# Side-chain changes in a nanobody modelled against an S100-A16-like protein

The target was an S100-A16-like protein from Solea.

Target sequence: MEEAVKTIVTTFVSHAKGKENLKSGAFKKMVQQNFSSIMEDTDSSSAIKEMQQGLDANDDGEVSFQEYLTLIGYVANSMSKKVCDSYQVAAP

Starting nanobody, numbered sequentially along the chain like the target: QVQLQESGGGLVQAGGSLRLSCAASGSISNFFSGGWYRQAPGKQREFVAISFLLRTRYAGSVKGRFTISRDNAKNTVYLQMNSLEPEDTAVYYCNVLGLGRRYWGQGTQVTVSA

Predicted structure:
């Protein structure tokens, strides 16, 4: 568990280059490099921009660490649903 | 295959109300965002409203009259349209963003008569 949390933190810090927030370009790169296997691309630039807009509560064009955690929670929740569905199918 | 089913459109007199629904079926994960766009004949498709995980946005022309909401358990997005005007007449399209993939509905007609 602690290694997973460390990865979440260090991924943000490295892409933000130690600053408080991810700018648009850094956010896009972070998503592309770390979530590429789960992102299906019919319009990946538009999707990433919409995700950034949805996370950016104060509309300053940047994503704070807390807003980034909202994305992590969304991804984890989506994965959890798929895991739970496969567990129920296997039950008998 | 994910399919979006829109419902709730129709004919209504000015000042009336309609509630649009957009239900996603199939193997979709939870919505990151769900929204509504509209297109009147001879015009470009325009933004109406969007519900993100924690915030909503509206076009200026519908703010105060339309309310977007969502039911994550049902993968459904709603648009409550009040104080309808003839200018709101259009085909209304649902748009949903899942985990990196965007889906569009087929559209539902809303007609507001004077």
């Amino acid at each position: 568990m602690e290694e997973a949390v460390k990865t979440i933190v260090t991924t943000f810090v490295s892409h933000a280059k130690g600053k408080e927030n991810l700018k648009s370009g850094a956010f896009k790169k972070m998503v592309q490099q770390n979530f590429s296997s789960i992102m299906e691309d019919t319009d990946s630039s538009s999707a990433i921009k919409e995700m950034q807009q949805g996370l950016d509560a104060n509309d300053d064009g940047e994503v704070s660490f807390q807003e980034y955690l909202t994305l992590i929670g969304y991804v984890a929740n989506s994965m959890s649903k798929k895991v739970c569905d496969s567990y129920q199918v296997a039950a008998p | 295959q994910v399919q979006l089913q829109e419902s709730g459109g129709g004919l209504v007199q000015a000042g009336g109300s309609l509630r649009l629904s957009c239900a996603a079926s199939g193997s979709i994960s939870n919505f990151f965002s769900g929204g509504w766009y509209r297109q009147a004949p001879g015009k470009q498709r325009e933004f109406v409203a969007i519900s993100f995980l924690l915030r909503t946005r509206y076009a200026g022309s519908v703010k105060g009259r339309f309310t977007i909401s969502r039911d994550n358990a049902k993968n459904t997005v709603y648009l409550q349209m009040n104080s309808l005007e003839p200018e709101d007449t259009a085909v209304y399209y649902c748009n949903v963003l899942g985990l990196g993939r965007r889906y569009w509905g087929q559209g539902t007609q809303v007609t507001v008569s004077a």

All structures and binding effects were computed rather than measured, and may be mistaken.

## CDR1 and CDR2 along the target's helices

The first variant combined Asn30→Gln, Ile50→Asn and Phe52→His, and underperformed the starting design in silico. It could not be placed reliably on the target. The binder's Ile50 and Phe52 had rested on the target's Glu50, Gln53 and Gly54, and polar replacements may have weakened that packing. The starting design remained the incumbent.

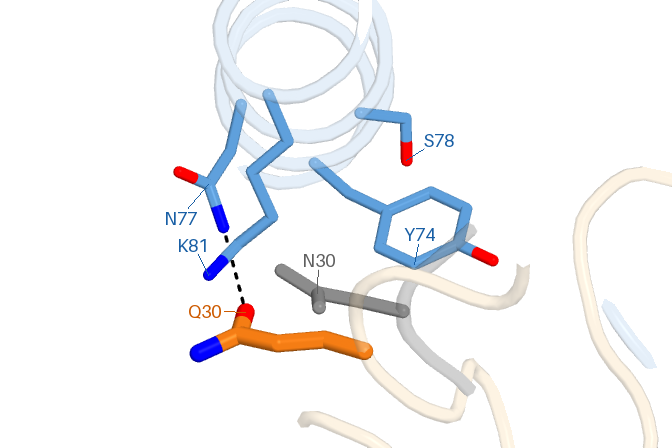
Asn30→Gln near the target's Tyr74 and Ser78, with the old side chain gray, the new one orange and target residues blue. Throughout, dashed lines are the polar contacts of just the one model drawn; the discussion ignores those that don't recur across predictions.

Asn30→Gly, Phe52→Gly and Gly100→Arg together gave a predicted gain and were carried forward as the new incumbent. Gly100 in CDR3 had only grazed the target, whereas Arg100 formed a salt bridge with its Glu40 and a backbone hydrogen bond with its Asp41, despite lying near the target's like-charged Lys82. Both new glycines gave up contacts, but the binder's Leu53 gained a backbone bond to the target's Gly54. Removing the Phe52 ring may have let CDR2 settle differently, although no change can be credited alone.

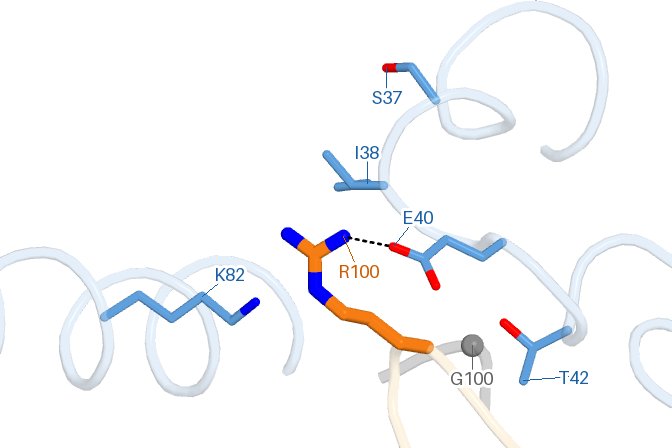
Gly100→Arg near the target's Glu40 and Lys82, with the old binder laid onto the new pose.

With Phe32→Met, Arg55→Leu and Arg57→Tyr, the next variant was far inferior by the score. No dependable complex emerged. The binder's Phe32 had occupied a hydrophobic patch formed by the target's Met51, Leu55, Leu71 and Tyr74, while its arginines had paired with the target's Asp59 and Gln53. Removing an aromatic ring and both charges at once was plausibly too disruptive.

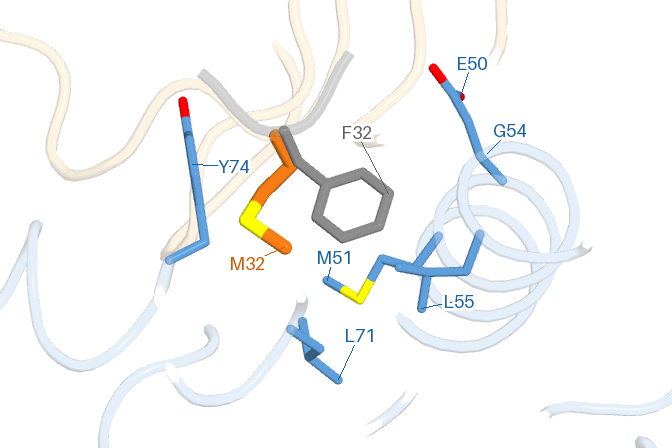
Phe32→Met among the target's Met51, Leu55, Leu71 and Tyr74.

## The leucines of CDR2 and CDR3

Ser27→Phe, Gly52→Asp and Leu99→Asn produced a much poorer predicted binder, whose placement was uncertain. Ser27 had made no lasting contact and Gly52 very little, but Leu99 had packed against the target's Met39 and Tyr74. Asparagine is similar in size to leucine, so its polarity may have been the difficulty.

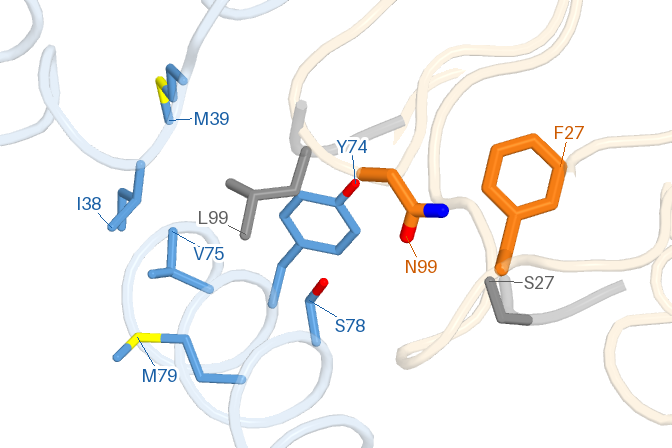
Leu99→Asn and Ser27→Phe with the target's Met39, Tyr74 and Ser78, the variant laid onto the earlier design's pose.

A large predicted loss followed Ser29→Thr, Leu53→Glu and Leu99→Gly. Again the binder found no convincing position. Glycine removed the side chain at 99, and glutamate put a charge where the binder's Leu53 had lain against the target's Leu55, Thr70 and Tyr74, probably compromising two hydrophobic contacts together.

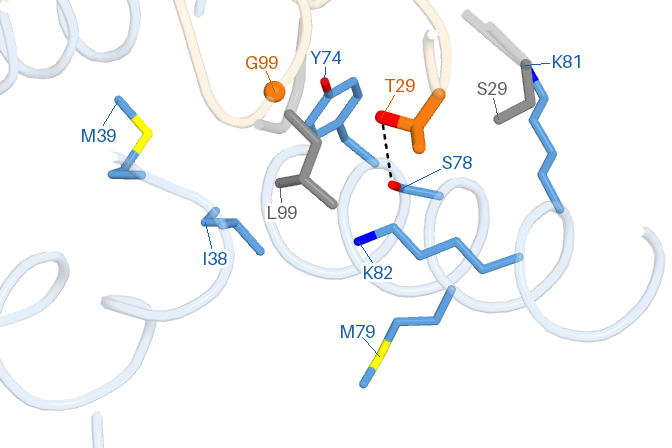
Leu99→Gly and Ser29→Thr with the target's Met39, Tyr74, Ser78 and Lys81.

The combination of Phe31→Tyr, Leu54→Glu and Gly98→Lys underperformed badly in silico, leaving the complex unresolved. Phe31 and Gly98 had only skimmed the target. The binder's Leu54, however, had packed on the target's Leu55, Glu67 and Thr70, where a glutamate would be expected to meet repulsion from Glu67.

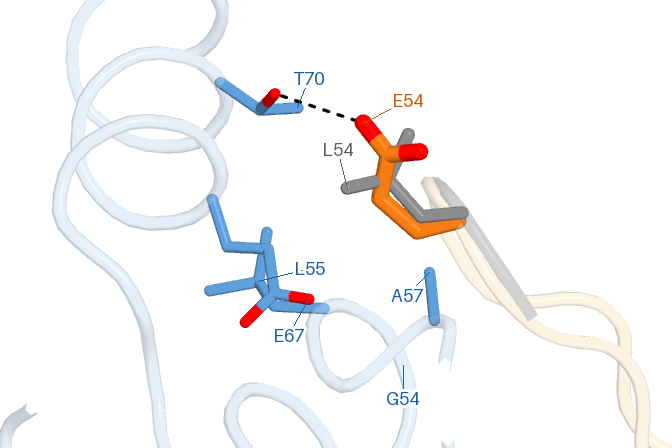
Leu54→Glu beside the target's Leu55, Glu67 and Thr70.

## CDR3 and the acidic loop at Glu40

Gly30→Asn, Gly52→Gln and Arg100→Gly were together predicted to diminish binding. Asn30 recovered its backbone bond to the target's Tyr74, and Gln52 bonded to the backbone of the target's Glu50. These additions apparently did not repay the loss of the Arg100 salt bridge and of the backbone bond between the binder's Leu53 and the target's Gly54.

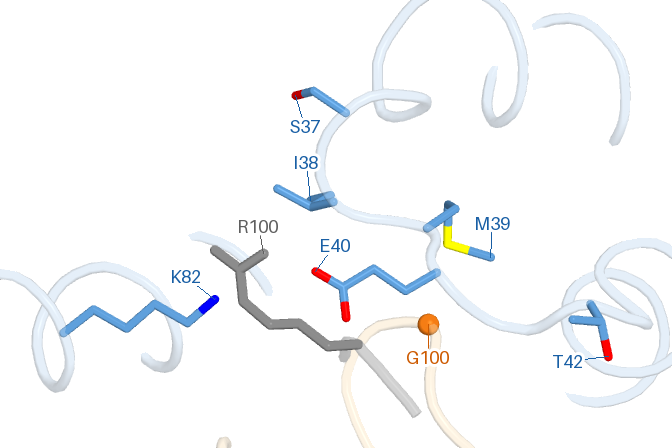
Arg100→Gly near the target's Ile38, Glu40 and Lys82.

A variant bearing Ser29→Phe, Arg55→Leu and Leu97→Phe was markedly inferior by the score. Without a credible complex, only the old contacts offered clues. Leu97 had sat among the target's Thr42, Ala47, Glu50 and Met51, where a rigid ring may fit less well, and a leucine could not replace the binder's Arg55 in its salt bridge to the target's Asp59.

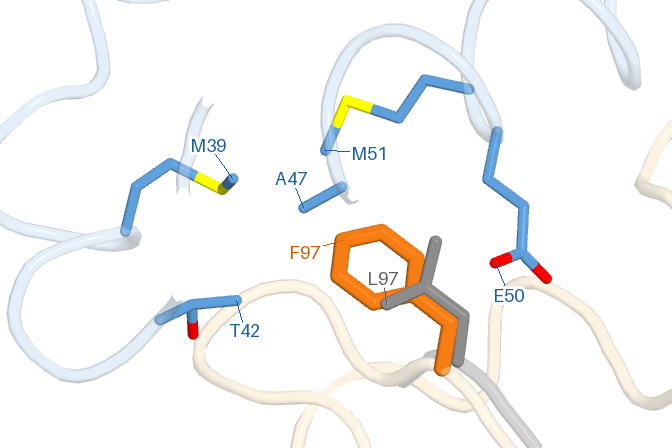
Leu97→Phe among the target's Thr42, Ala47, Glu50 and Met51.

Leu54→Tyr, Arg100→Lys and Arg102→Leu led to a large predicted loss. Of the target residues that Leu54 had packed on, Tyr54 kept only Thr70. Lys100 lay against the target's Glu40 without a salt bridge, and Leu102 exchanged the bridge to the target's Glu50 for packing. The binder's Ser33 also lost its hydrogen bond to that glutamate, and although its Tyr37 supplied another, the acidic residues seemed less well matched.

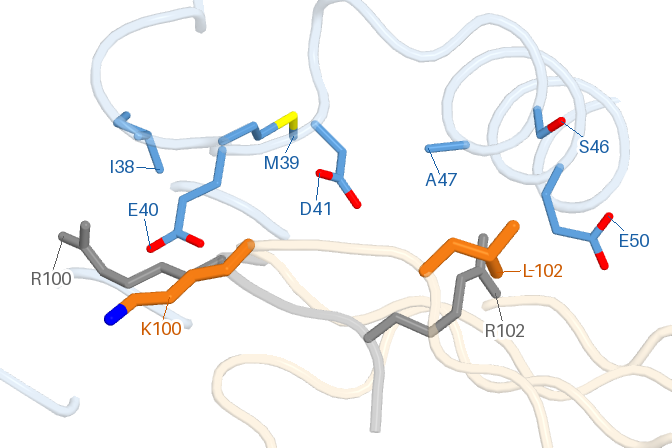
Arg100→Lys and Arg102→Leu near the target's Glu40, Asp41 and Glu50.

## The surface around Tyr74

Three adjacent CDR1 changes, Ser29→Asn, Gly30→Asn and Phe31→Thr, made a poorer predicted binder. Asn29 packed on the target's Lys81, Asn30 hydrogen-bonded to its Tyr74 and Ser78, and Thr31 stayed as peripheral as Phe31 had been. The contacts increased, and so did not explain the result.

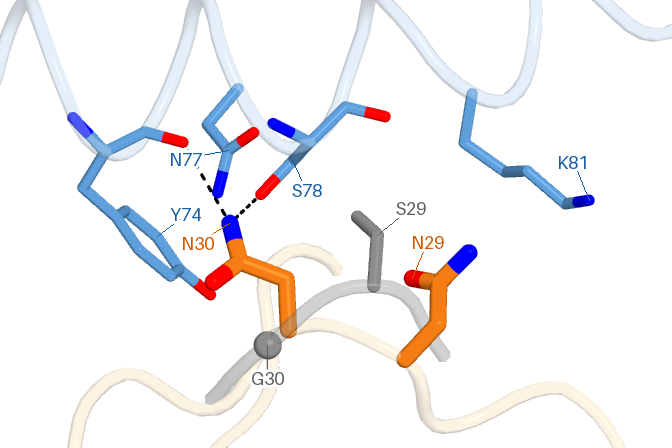
Gly30→Asn and Ser29→Asn near the target's Tyr74, Ser78 and Lys81.

Ser27→Gln, Leu97→Arg and Leu99→Trp were predicted to diminish binding sharply. Position 27 still had no steady contact. Arg97 reached the target's Asp41 with a salt bridge but kept only Met51 of its former packing partners. Trp99 left the target's Met39 and Thr42 for Ser78 and Met79, suggesting that the larger residues displaced CDR3 from its seat.

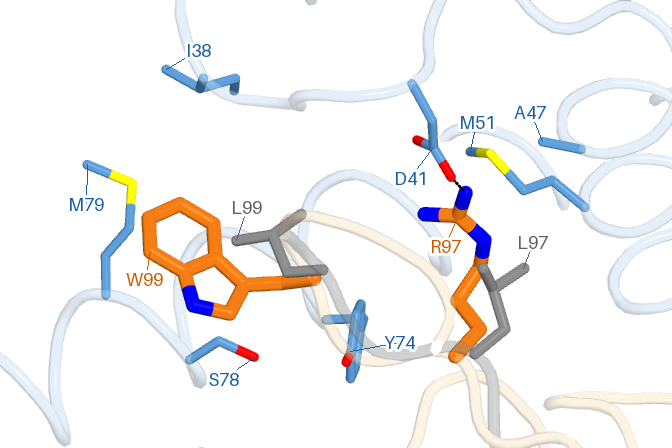
Leu99→Trp and Leu97→Arg with the target's Asp41, Met51, Tyr74 and Met79.

Leu53→Met, Leu97→Phe and Arg100→Lys yielded a far poorer predicted binder. Each kept its chemical class but gave something up: Met53 its packing on the target's Leu55, Phe97 its contact with the target's Thr42, and Lys100 the salt bridge. The binder's Leu99 also lost its backbone bonds to the target's Thr42 and Tyr74, which may have outweighed new hydrogen bonds from CDR1 and Gly98.

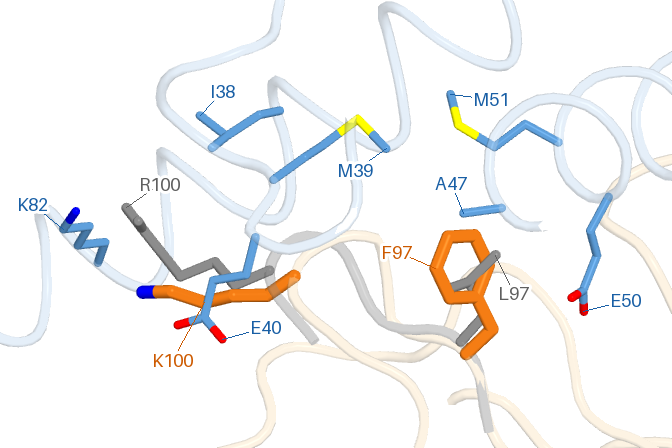
Arg100→Lys and Leu97→Phe with the target's Glu40, Ala47, Glu50 and Met51.

The variant with Ser29→Pro, Leu54→Val and Leu99→Phe was inferior by the score. Pro29 made no steady contact, and the shorter Val54 no longer reached the target's Glu67 or Thr70. Phe99, like tryptophan before it, left the target's Met39 and Thr42 and touched Ser78. The binder's Phe32 meanwhile lost its contact with the target's Leu71 and its bond to Tyr74, consistent with a looser fit.

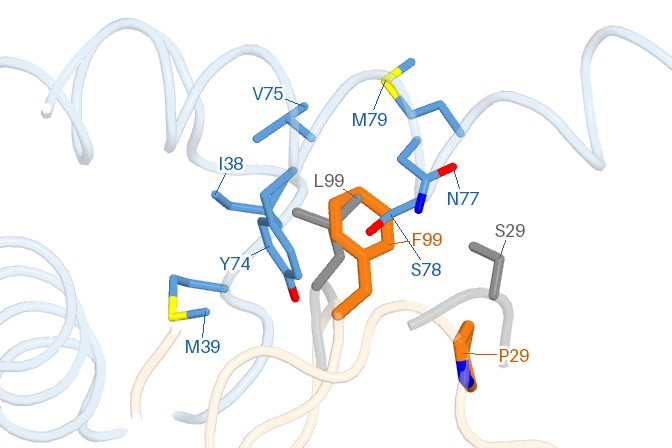
Leu99→Phe and Ser29→Pro with the target's Ile38, Met39, Tyr74 and Ser78.

## The Glu50 helix and the loop beyond it

Phe31→Trp, Leu97→Gln and Arg102→Lys brought a steep predicted loss, and no trustworthy binding geometry. Glutamine introduced a polar amide where Leu97 had covered the target's Ala47 and Met51. Lysine preserved the charge of Arg102 but may not have reproduced its salt bridge to the target's Glu50.

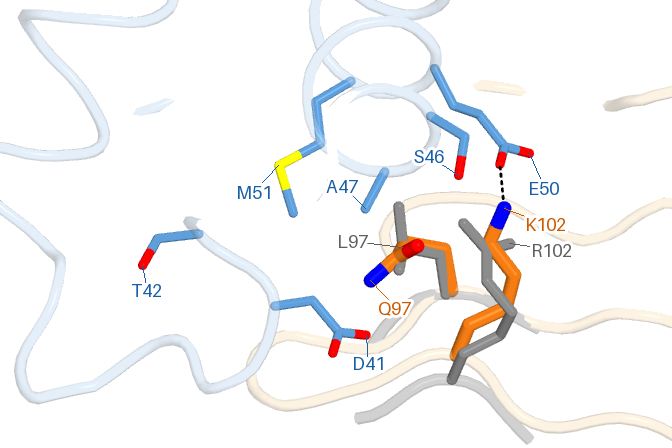
Leu97→Gln and Arg102→Lys near the target's Ala47, Glu50 and Met51.

Carrying Ser27→Asp, Phe32→Val and Arg55→Val, the following variant underperformed in silico. Asp27 stayed clear of the target, and Val32 reached only Met51 in the target's hydrophobic patch. Val55 retained the backbone bond to the target's Gly54 but could not pair with its Asp59. Both valines were probably too short for the roles they inherited.

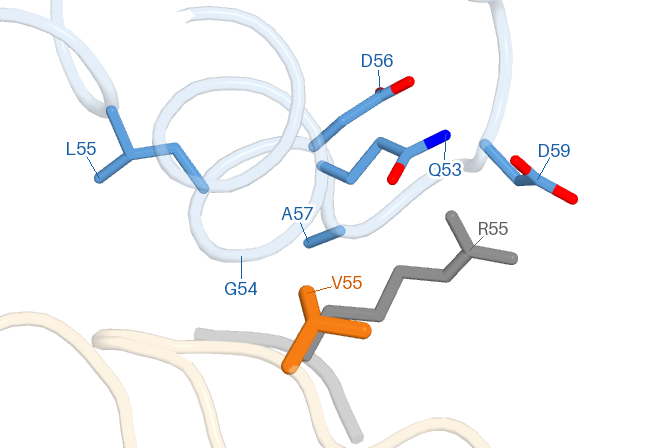
Arg55→Val beside the target's Gly54, Asp56, Ala57 and Asp59.

Phe32→Leu, Leu97→Met and Gly98→Asp outperformed the incumbent in silico and were carried forward in its place. Leu32 packed on only Met51 and Tyr74 of the target's patch, Met97 kept all the partners of Leu97, and Asp98 remained marginal. The additions lay nearby: the binder's Ser29 and Gly30 hydrogen-bonded to the target's Ser78 and Tyr74, and its Leu99 now packed among the target's Phe35, Ile38, Met39 and Val75. Flexible methionine and a smaller residue at 32 may have allowed this reseating, but their effects were not separated.

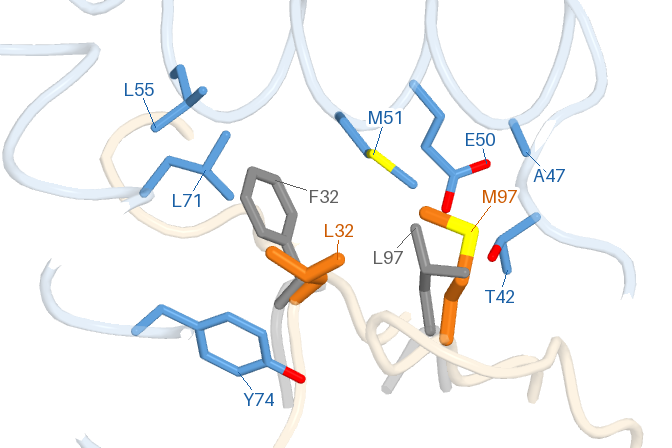
Leu97→Met and Phe32→Leu with the target's Thr42, Ala47, Met51 and Tyr74.

Against this incumbent, Arg55→His, Leu99→Gln and Arg102→Asn were far inferior by the score. The variant could not be positioned with confidence. It lacked the arginines that had bridged to the target's Asp59 and Glu50 and put an amide in place of the well-packed Leu99, any of which could have contributed.

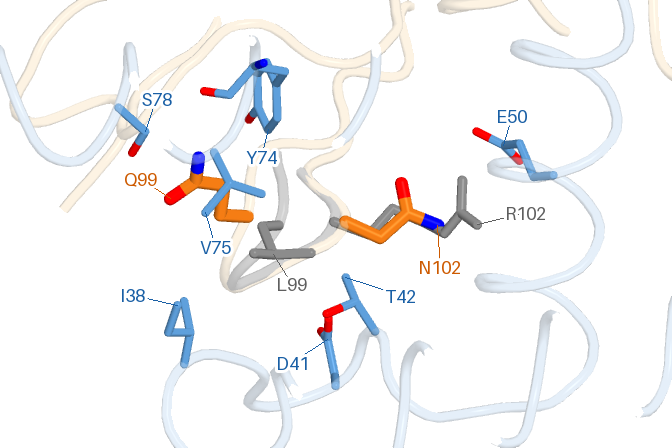
Leu99→Gln and Arg102→Asn with the target's Ile38, Glu50 and Val75, the variant laid onto the earlier design's pose.

Leu54→Arg, Arg55→Leu and Asp98→Thr resulted in a predicted loss. Arg54 kept the old packing and gained a salt bridge to the target's Glu67, but the binder's new Leu55 forfeited the one to Asp59. Thr98 remained marginal. Backbone bonds from the binder's Leu53 to the target's Gly54, and from Arg100 to the target's Asp41, also disappeared, so moving the charge apparently did not preserve the fit.

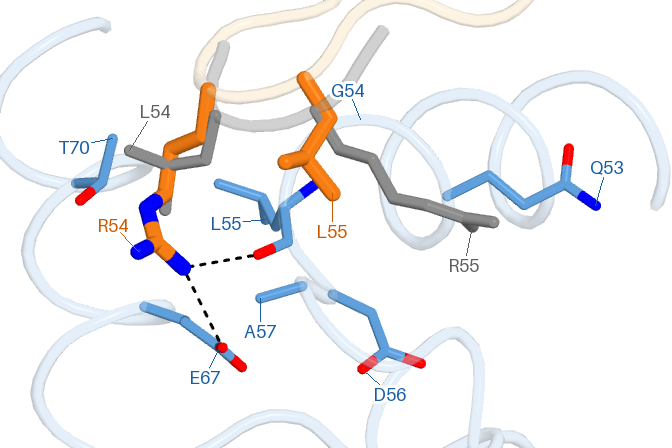
Leu54→Arg and Arg55→Leu near the target's Gly54, Asp56, Glu67 and Thr70.

## What the target asks of a binder

The best design carried Asn30→Gly, Phe32→Leu, Phe52→Gly, Leu97→Met, Gly98→Asp and Gly100→Arg. It was a far better predicted binder than the start, with an interface modelled at moderate confidence.

Final sequence: QVQLQESGGGLVQAGGSLRLSCAASGSISGFLSGGWYRQAPGKQREFVAISGLLRTRYAGSVKGRFTISRDNAKNTVYLQMNSLEPEDTAVYYCNVMDLRRRYWGQGTQVTVSA

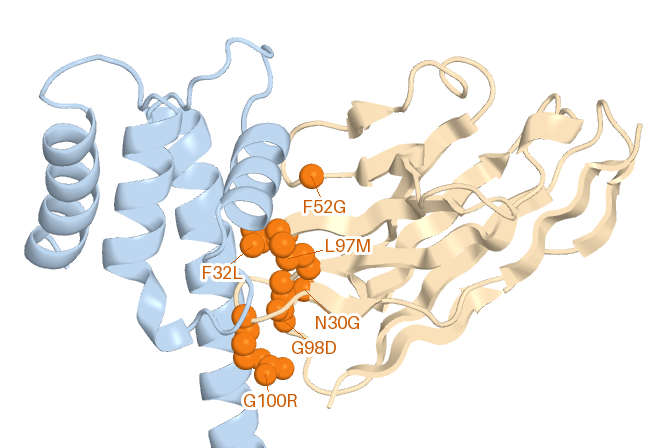
The final complex, with the target pale blue, the binder pale orange and side chains that differ from the start as orange spheres.

Because changes always came in groups, the preferences at single positions are inferences. The predictions favored medium-sized hydrophobic side chains at the centre of the interface: Leu99 against the target's Phe35, Ile38, Met39 and Val75, Met97 over its Ala47 and Met51, and Leu32 on its Met51 and Tyr74. In CDR2, the binder's Leu53 and Leu54 covered the target's Leu55 and Thr70, while the loop's backbone bonded to the target's Gly54.

Around this core, the predictions favored arginines facing the target's acidic residues: binder position 55 for Asp59, 100 and 101 for Glu40, and 102 for Glu50. They also favored glycine at 30 and 52, with the binder's Ser29 and Ser33 hydrogen-bonding to the target's Ser78 and Glu50.

The changes to avoid, on this computed evidence, were polar or aromatic residues at 97 and 99, glutamate at 53 or 54, valine at 32, and replacement of Arg55, Arg100 or Arg102, even by lysine at the latter two.